Nanobody variants against a staphylococcal DUF2922 domain-containing protein

The surface that this nanobody covered on the DUF2922 domain-containing protein from Staphylococcus consisted of one side of a helix, neighboring stretches of strand and the loops around them. It mixed small hydrophobic side chains with polar and charged ones. All structures and outcomes here were predicted, and none rests on a binding measurement.

Target sequence: MSQTLELIFNDAVNKAIKLPLPKIEHFVNESAVKEGMTKIIDLDILRPKSGIPTSIHSAQIIDKSTKLIFEN

Starting nanobody (VHH, 118 residues): QVQLVESGGGMVQPGGSLRLSCAASGFTFPPDFMSWVRRAPGKGPEWVSTINVRSGHTNYADSVKGRFTISRDNAKNTLYLQMNSLKPEDTALYYCAAHGGRTGRTHWGQGTQVTVSS

Residues are numbered sequentially along each chain, not by an antibody scheme. At the start, the binder's F33 in CDR1 lay against target I41 and T54, while CDR2 faced target D42, D44, R47 and I52. Framework residues V37 and W47 covered loop residues of the target, and CDR3 made a backbone hydrogen bond with target I56. Each step applied its edits to the best nanobody so far, called the template.

1. S35->A and N59->D came first. S35 in CDR1 had only grazed target A12 and T54, whereas N59 in CDR2 had hydrogen-bonded to target D44 and R47 and rested on I52. The calculation strongly disfavored the pair. No reliable complex emerged, so new contacts could not be read. A carboxylate beside target D44 may have been repelled, although the lost serine hydroxyl could also have mattered.

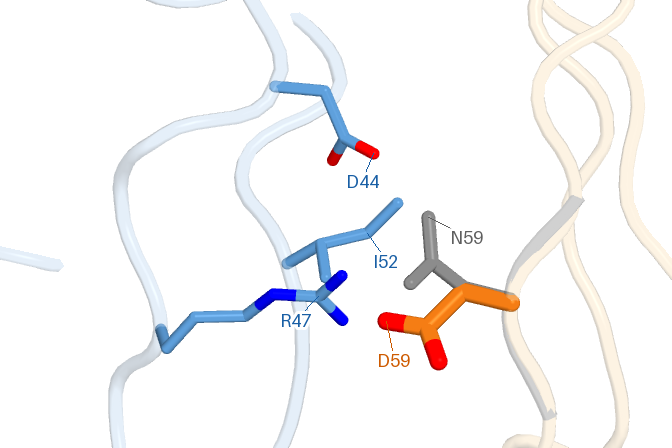
N59->D laid onto the template's pose near target D44, R47 and I52, with the old side chain gray, the new one orange and target residues blue. These views use one predicted model apiece and draw its polar contacts as dashes; the text counts only contacts that most of the models share.

2. Two CDR2 edits followed, T50->W and R54->Y. T50 had sat against target I52, and R54 had formed a salt bridge with target D42. By the score, this variant was far inferior. It could not be placed on the target with confidence. Tryptophan may have been too large for the threonine's space, and tyrosine could not supply the arginine's charge, but the two effects were not separated.

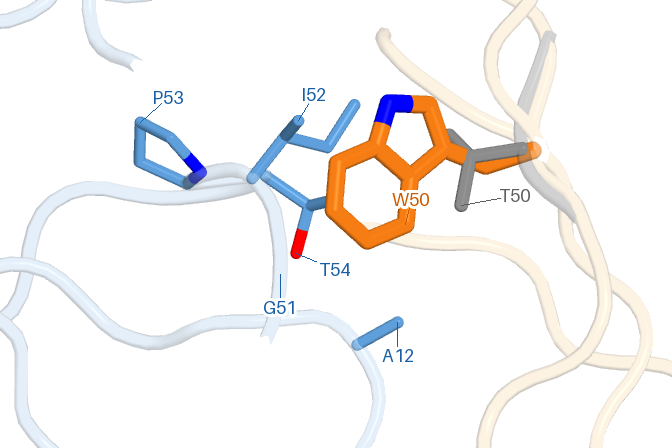
T50->W laid onto the template's pose, with target A12, G51, I52, P53 and T54.

3. H57->R in CDR2 was combined with G100->Y in CDR3. H57 had touched and hydrogen-bonded to target D44, while G100 had merely brushed target T54 and S55. The calculation favored the variant, and both edits entered the template. R57 bonded to the backbone of target D44 and lay against R47 despite their like charges, while Y100 remained marginal. The binder's N52 switched its hydrogen bond from target D42 to D44, its N59 lost the bond to D44, and its R102 reached target T38. Either arginine's reach or a less flexible CDR3 may have helped.

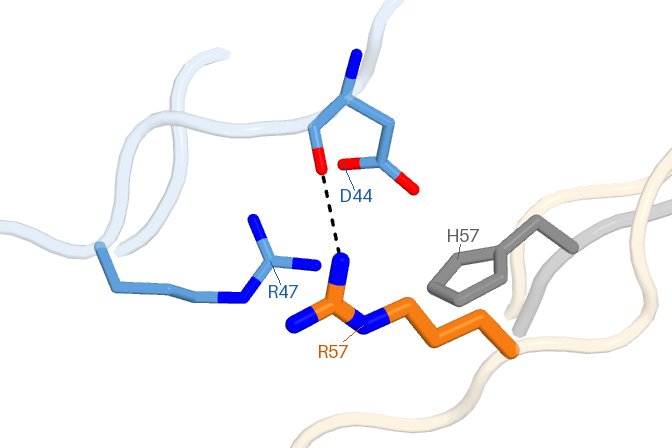
H57->R beside target D44 and R47.

4. F33->D and H99->F changed two ring-bearing residues. F33 had contacted target I41, D44 and T54, and H99 in CDR3 had rested on target A12 and T54. The result scored as far inferior to the template, with no dependable pose. Replacing a phenyl ring with a charge next to the target's hydrophobic I41 and acidic D44 was a plausible cause, though H99->F may have contributed.

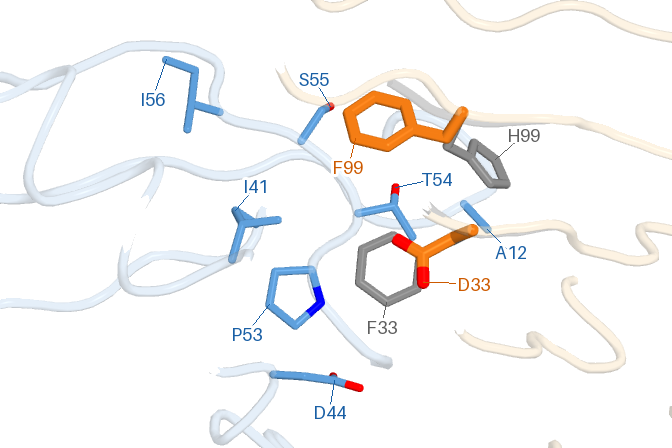
F33->D and H99->F laid onto the template's pose, with target A12, I41, D44, P53, T54, S55 and I56.

5. This step paired F29->S with G101->T. F29 in CDR1 had no lasting contact with the target, and G101 had made the CDR3 backbone bond to target I56. The pair was superior by the score and was carried forward. T101 kept that bond, added one to the backbone of target T54 and leaned on S55, while S29 stayed out of contact. The binder's R57 gained a salt bridge with target D44, and its N59 bonded to D44 again. A side chain at 101 probably filled unused space, but its share was not isolated.

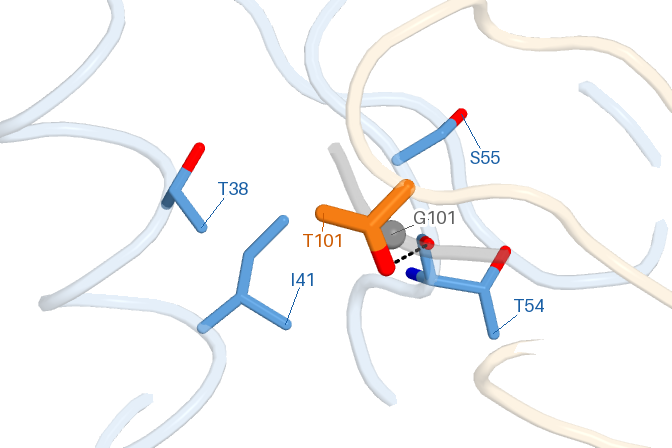
G101->T among target T38, I41, T54 and S55.

6. N59->S and T101->V altered two hydrogen-bonding residues. N59 had bonded to target D44 and touched I52, and the T101 side chain had engaged target T54 and S55. The calculation was about indifferent, so the template stayed. S59 kept only the contact with target I52. V101 retained the backbone bond to target I56 and nestled against T38, I41 and S55. Added nonpolar contact may have offset the lost hydrogen bonds.

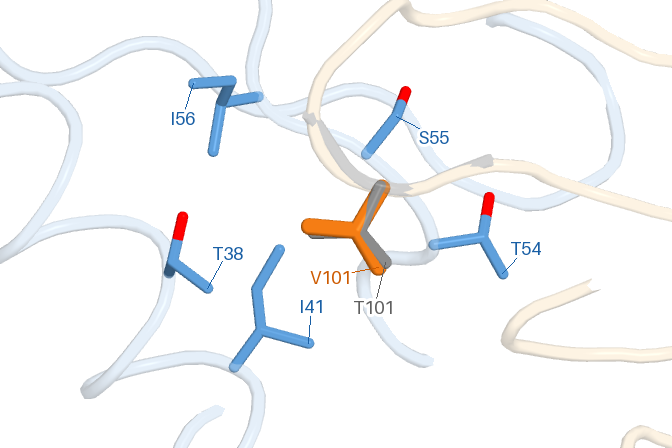
T101->V with target T38, I41, T54, S55 and I56.

7. R57->S and R102->S shortened two arginines, which had formed salt bridges with target D44 and E35, respectively. This variant was heavily disfavored by the calculation. S57 scarcely reached target D44, and S102 only skimmed target I56. Losing both charge pairs on an acidic surface was the likely reason, though the cost of each remained unknown.

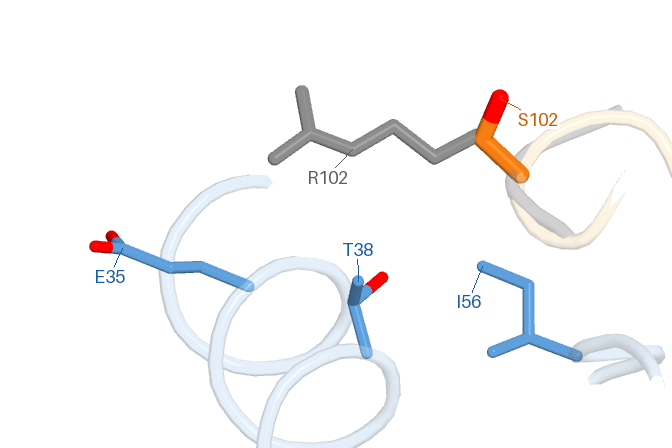
R102->S with target E35, T38 and I56.

8. F33->N and T101->N placed amides in CDR1 and CDR3. F33 had covered target I41 and T54, and T101 had run along target T54, S55 and I56. The score rated the variant far inferior. N33 hardly met the ring's former partners. N101 kept the backbone bond, touched target T38 and I41 and hydrogen-bonded to D42, while the binder's R102 lost its bridge to target E35. The new contacts apparently could not make up for the missing ring and charge pair.

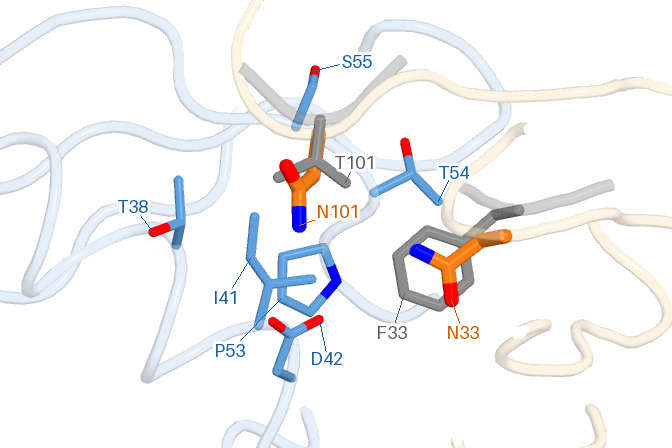
T101->N and F33->N with target T38, I41, D42, P53, T54 and S55.

9. Next came F33->V and R102->K. F33 had lain on target I41 and T54, and R102 had paired with target E35. The calculation disfavored these edits by a wide margin. V33 reached only target T54, and K102 rested on target T38 without the salt bridge. The binder's T101 lost its hold on target T54 and S55, although its R54 gained a bridge to target D42. Preserving hydrophobicity and charge seemed insufficient when the side chains were shorter.

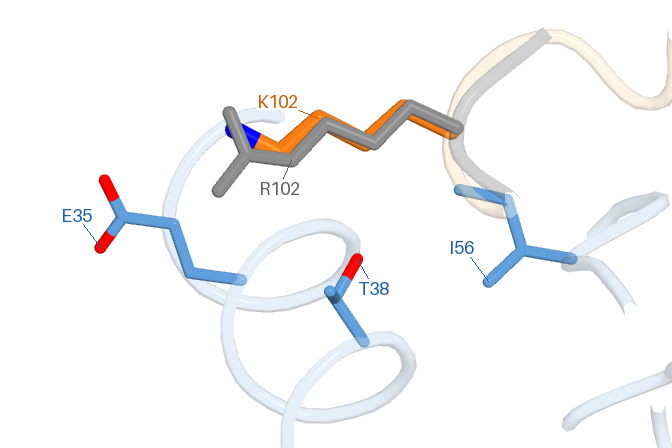
R102->K with target E35, T38 and I56.

10. T101->K was made alone. The threonine had bonded to the backbones of target T54 and I56 and touched S55. Lysine was favored by the calculation and joined the template. K101 kept the bond to target I56 and exchanged the other strand contacts for a salt bridge with D42 on the helix. The binder's W47 and R102 gained contact with target A12 and T38, respectively, while its R57 came near the like-charged target R47. A long cationic side chain reaching the acidic helix probably explained the gain.

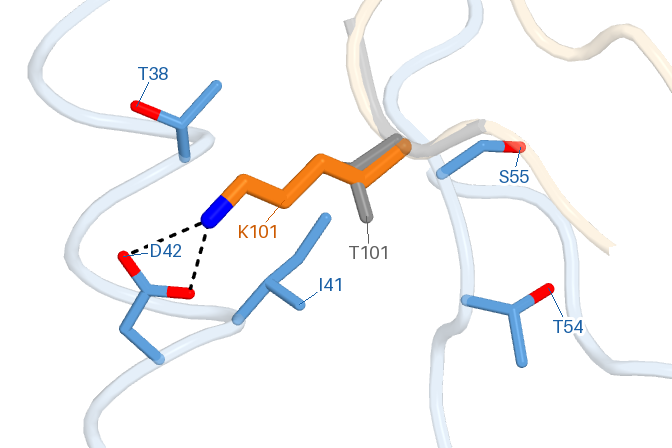
T101->K with target T38, I41, D42, T54 and S55.

11. H99->P replaced the CDR3 histidine that had rested on target A12 and T54. The variant was inferior by the score. P99 touched only T54, and the binder's W47 also lost target A12, although its K101 gained contact with target T38 and I41. Uncovering A12 may have been the cost, or proline may have constrained the loop unfavorably.

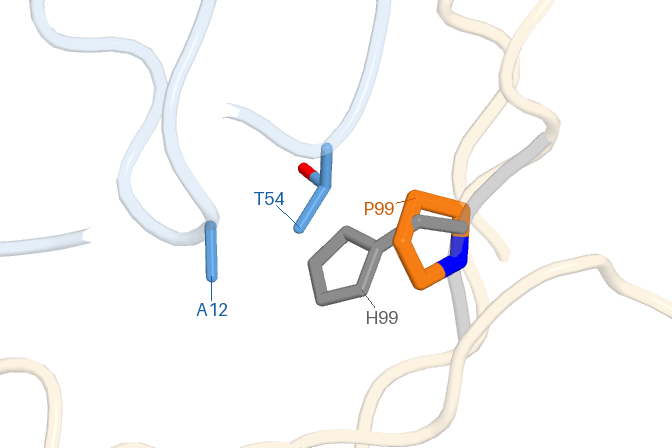
H99->P beside target A12 and T54.

12. H99->P was then combined with K101->V. In the template, H99 had contacted target A12 and T54, and K101 had bridged to target D42. The calculation strongly disfavored the combination. Target A12 again lost its contacts with binder positions 99 and 47, while V101 lay on target T38 and I41 and kept the backbone bond. The drop exceeded that for proline alone, suggesting that the salt bridge mattered once position 99 was disturbed.

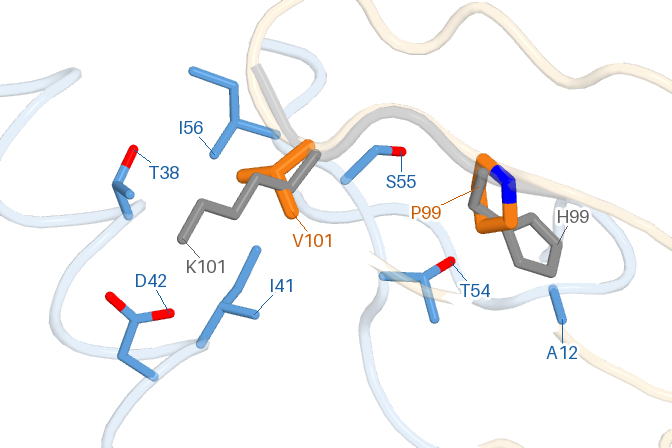
K101->V and H99->P with target A12, T38, I41, D42, T54, S55 and I56.

13. N59->M accompanied Y100->Q. N59 had hydrogen-bonded to target D44 and R47 and touched I52, whereas Y100 had only brushed target T54 and S55. By the score, the pair was inferior to the template. M59 retained the I52 contact without the hydrogen bonds, and Q100 stayed peripheral. The binder's W47 and T50 slipped off target I52 as its F33 moved onto it, and its P45 left target V13. Lost polar bonds and shifted packing may both have contributed, and a role for Y100 was not excluded.

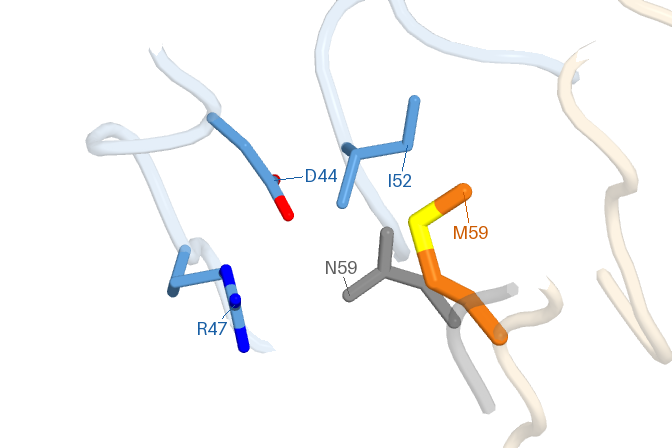
N59->M with target D44, R47 and I52.

14. D32->H was tried with K101->T. D32 in CDR1 had lacked a stable target partner, and K101 had paired with target D42. The calculation disfavored this variant. H32 found no partner either, while T101 resumed its contacts with target T54 and S55 and kept the bond to I56. The outcome agreed with step 10, pointing to the exchange of lysine for threonine as the likelier cause.

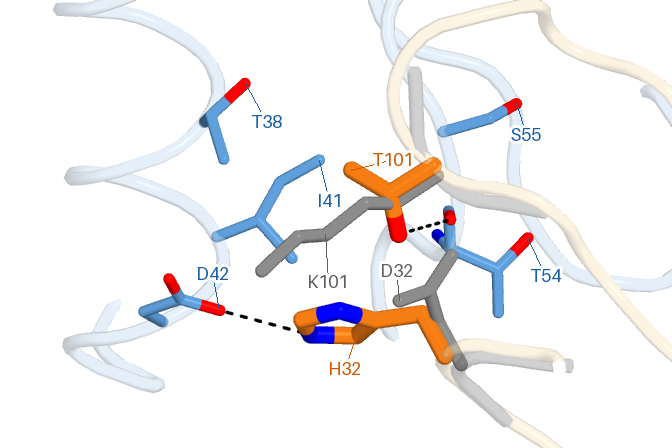
K101->T and D32->H with target T38, I41, D42, T54 and S55.

15. K101->V, on its own, replaced the lysine that had bridged to target D42. It scored about level with the template, which kept K101. V101 held the backbone bond to target I56 and fitted against T38, I41 and S55. The binder's R102 lost its bridge to target E35 and touched K34, and its R57 was no longer close to target R47. Nonpolar packing on the helix thus appeared able to stand in for the charge pair, at least with the binder's H99 present.

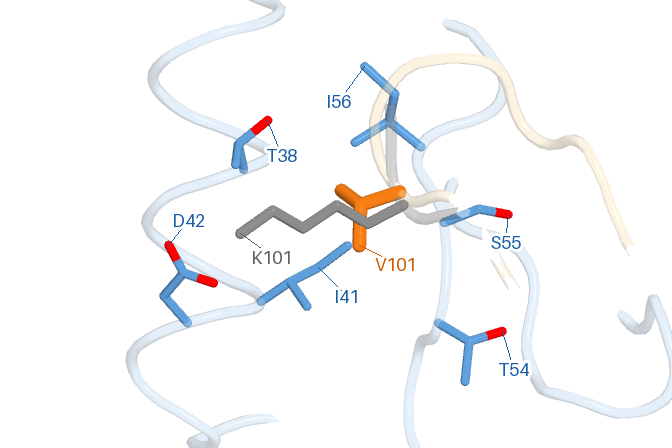
K101->V with target T38, I41, D42, T54, S55 and I56.

16. S35->K and N59->Q lengthened two side chains. S35 had lightly touched target A12, and N59 had bonded to target D44 and R47 while resting on I52. The variant proved far inferior by the score and yielded no trustworthy complex. Lysine may have found no room near target A12, or the longer amide may have missed its partners, but no contacts were available to decide.

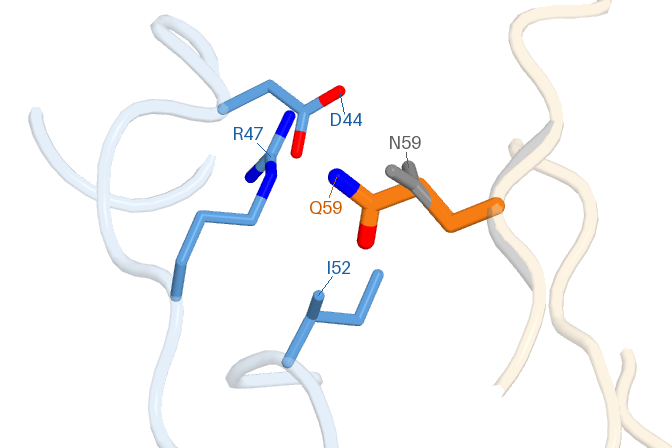
N59->Q laid onto the template's pose, with target D44, R47 and I52.

17. F33->R was a single edit to the ring that had covered target I41 and T54. It was strongly disfavored by the calculation. R33 hydrogen-bonded to the backbone of target I41 and formed a salt bridge with D44, but the ring's packing was gone. This position seemed to need a broad nonpolar face more than a complementary charge, consistent with steps 4, 8 and 9.

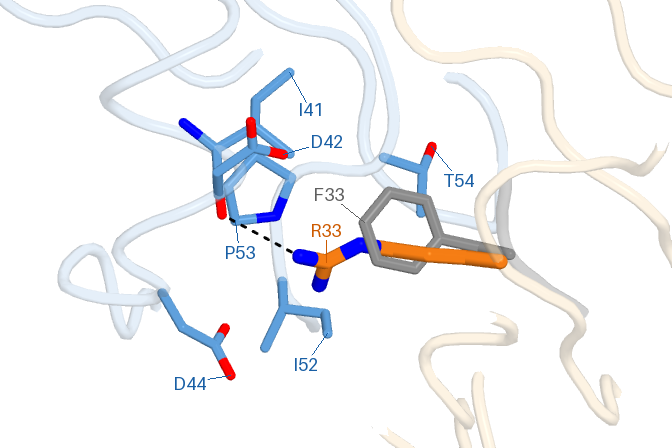
F33->R with target I41, D42, D44, I52, P53 and T54.

18. S35->F and T50->V made two hydroxyl-bearing residues hydrophobic. S35 had just reached target A12, and T50 had leaned on target I52. The score placed the variant as far inferior, and its pose was too uncertain to interpret. Phenylalanine may have crowded the interface, or either hydroxyl may have been needed. Every variant at position 35 fared similarly, even with the small alanine, but each carried a second edit.

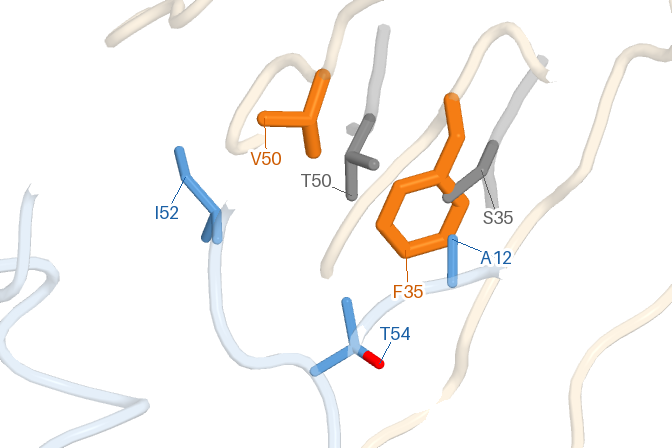
T50->V and S35->F laid onto the template's pose, with target A12, I52 and T54.

The best design overall was the template from step 10, carrying F29->S, H57->R, G100->Y and G101->K relative to the start. It was far superior to the start by the score, and its interface was predicted with moderate confidence.

Final sequence: QVQLVESGGGMVQPGGSLRLSCAASGFTSPPDFMSWVRRAPGKGPEWVSTINVRSGRTNYADSVKGRFTISRDNAKNTLYLQMNSLKPEDTALYYCAAHYKRTGRTHWGQGTQVTVSS

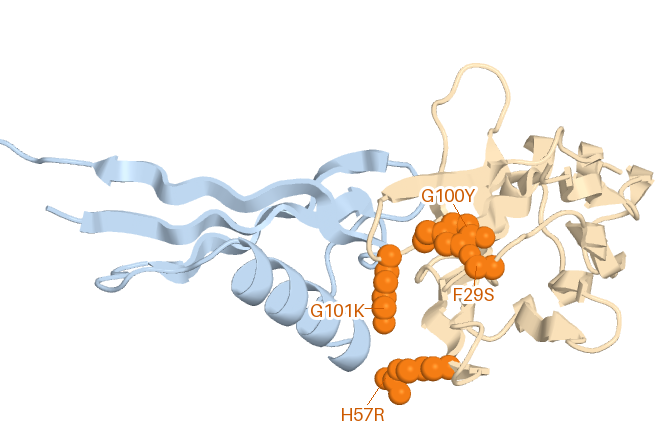
The whole final complex, with the target pale blue, the binder pale orange and side chains that differ from the start as orange spheres.

The predictions favored a binder that combined nonpolar packing with positive charges facing the target's acidic residues. The packing came from the binder's aromatic F33 on target I41 and T54, its H99 on target A12 and T54, its W47 and T50 around target I52, and its V37 and P45 on target V13. The binder's R57, K101 and R102 paired with target D44, D42 and E35, respectively, and its short, neutral N59 hydrogen-bonded to target D44 and R47. Position 101 also bonded through its backbone to target I56 and accepted lysine or valine about equally.

The clearest things to avoid were arginine in place of the ring at binder position 33 and proline at 99, each disfavored alone. Paired edits also argued, less directly, against smaller residues at 33, removing the arginines at 57 and 102, placing an acidic or longer side chain at 59, and replacing the small polar S35 and T50.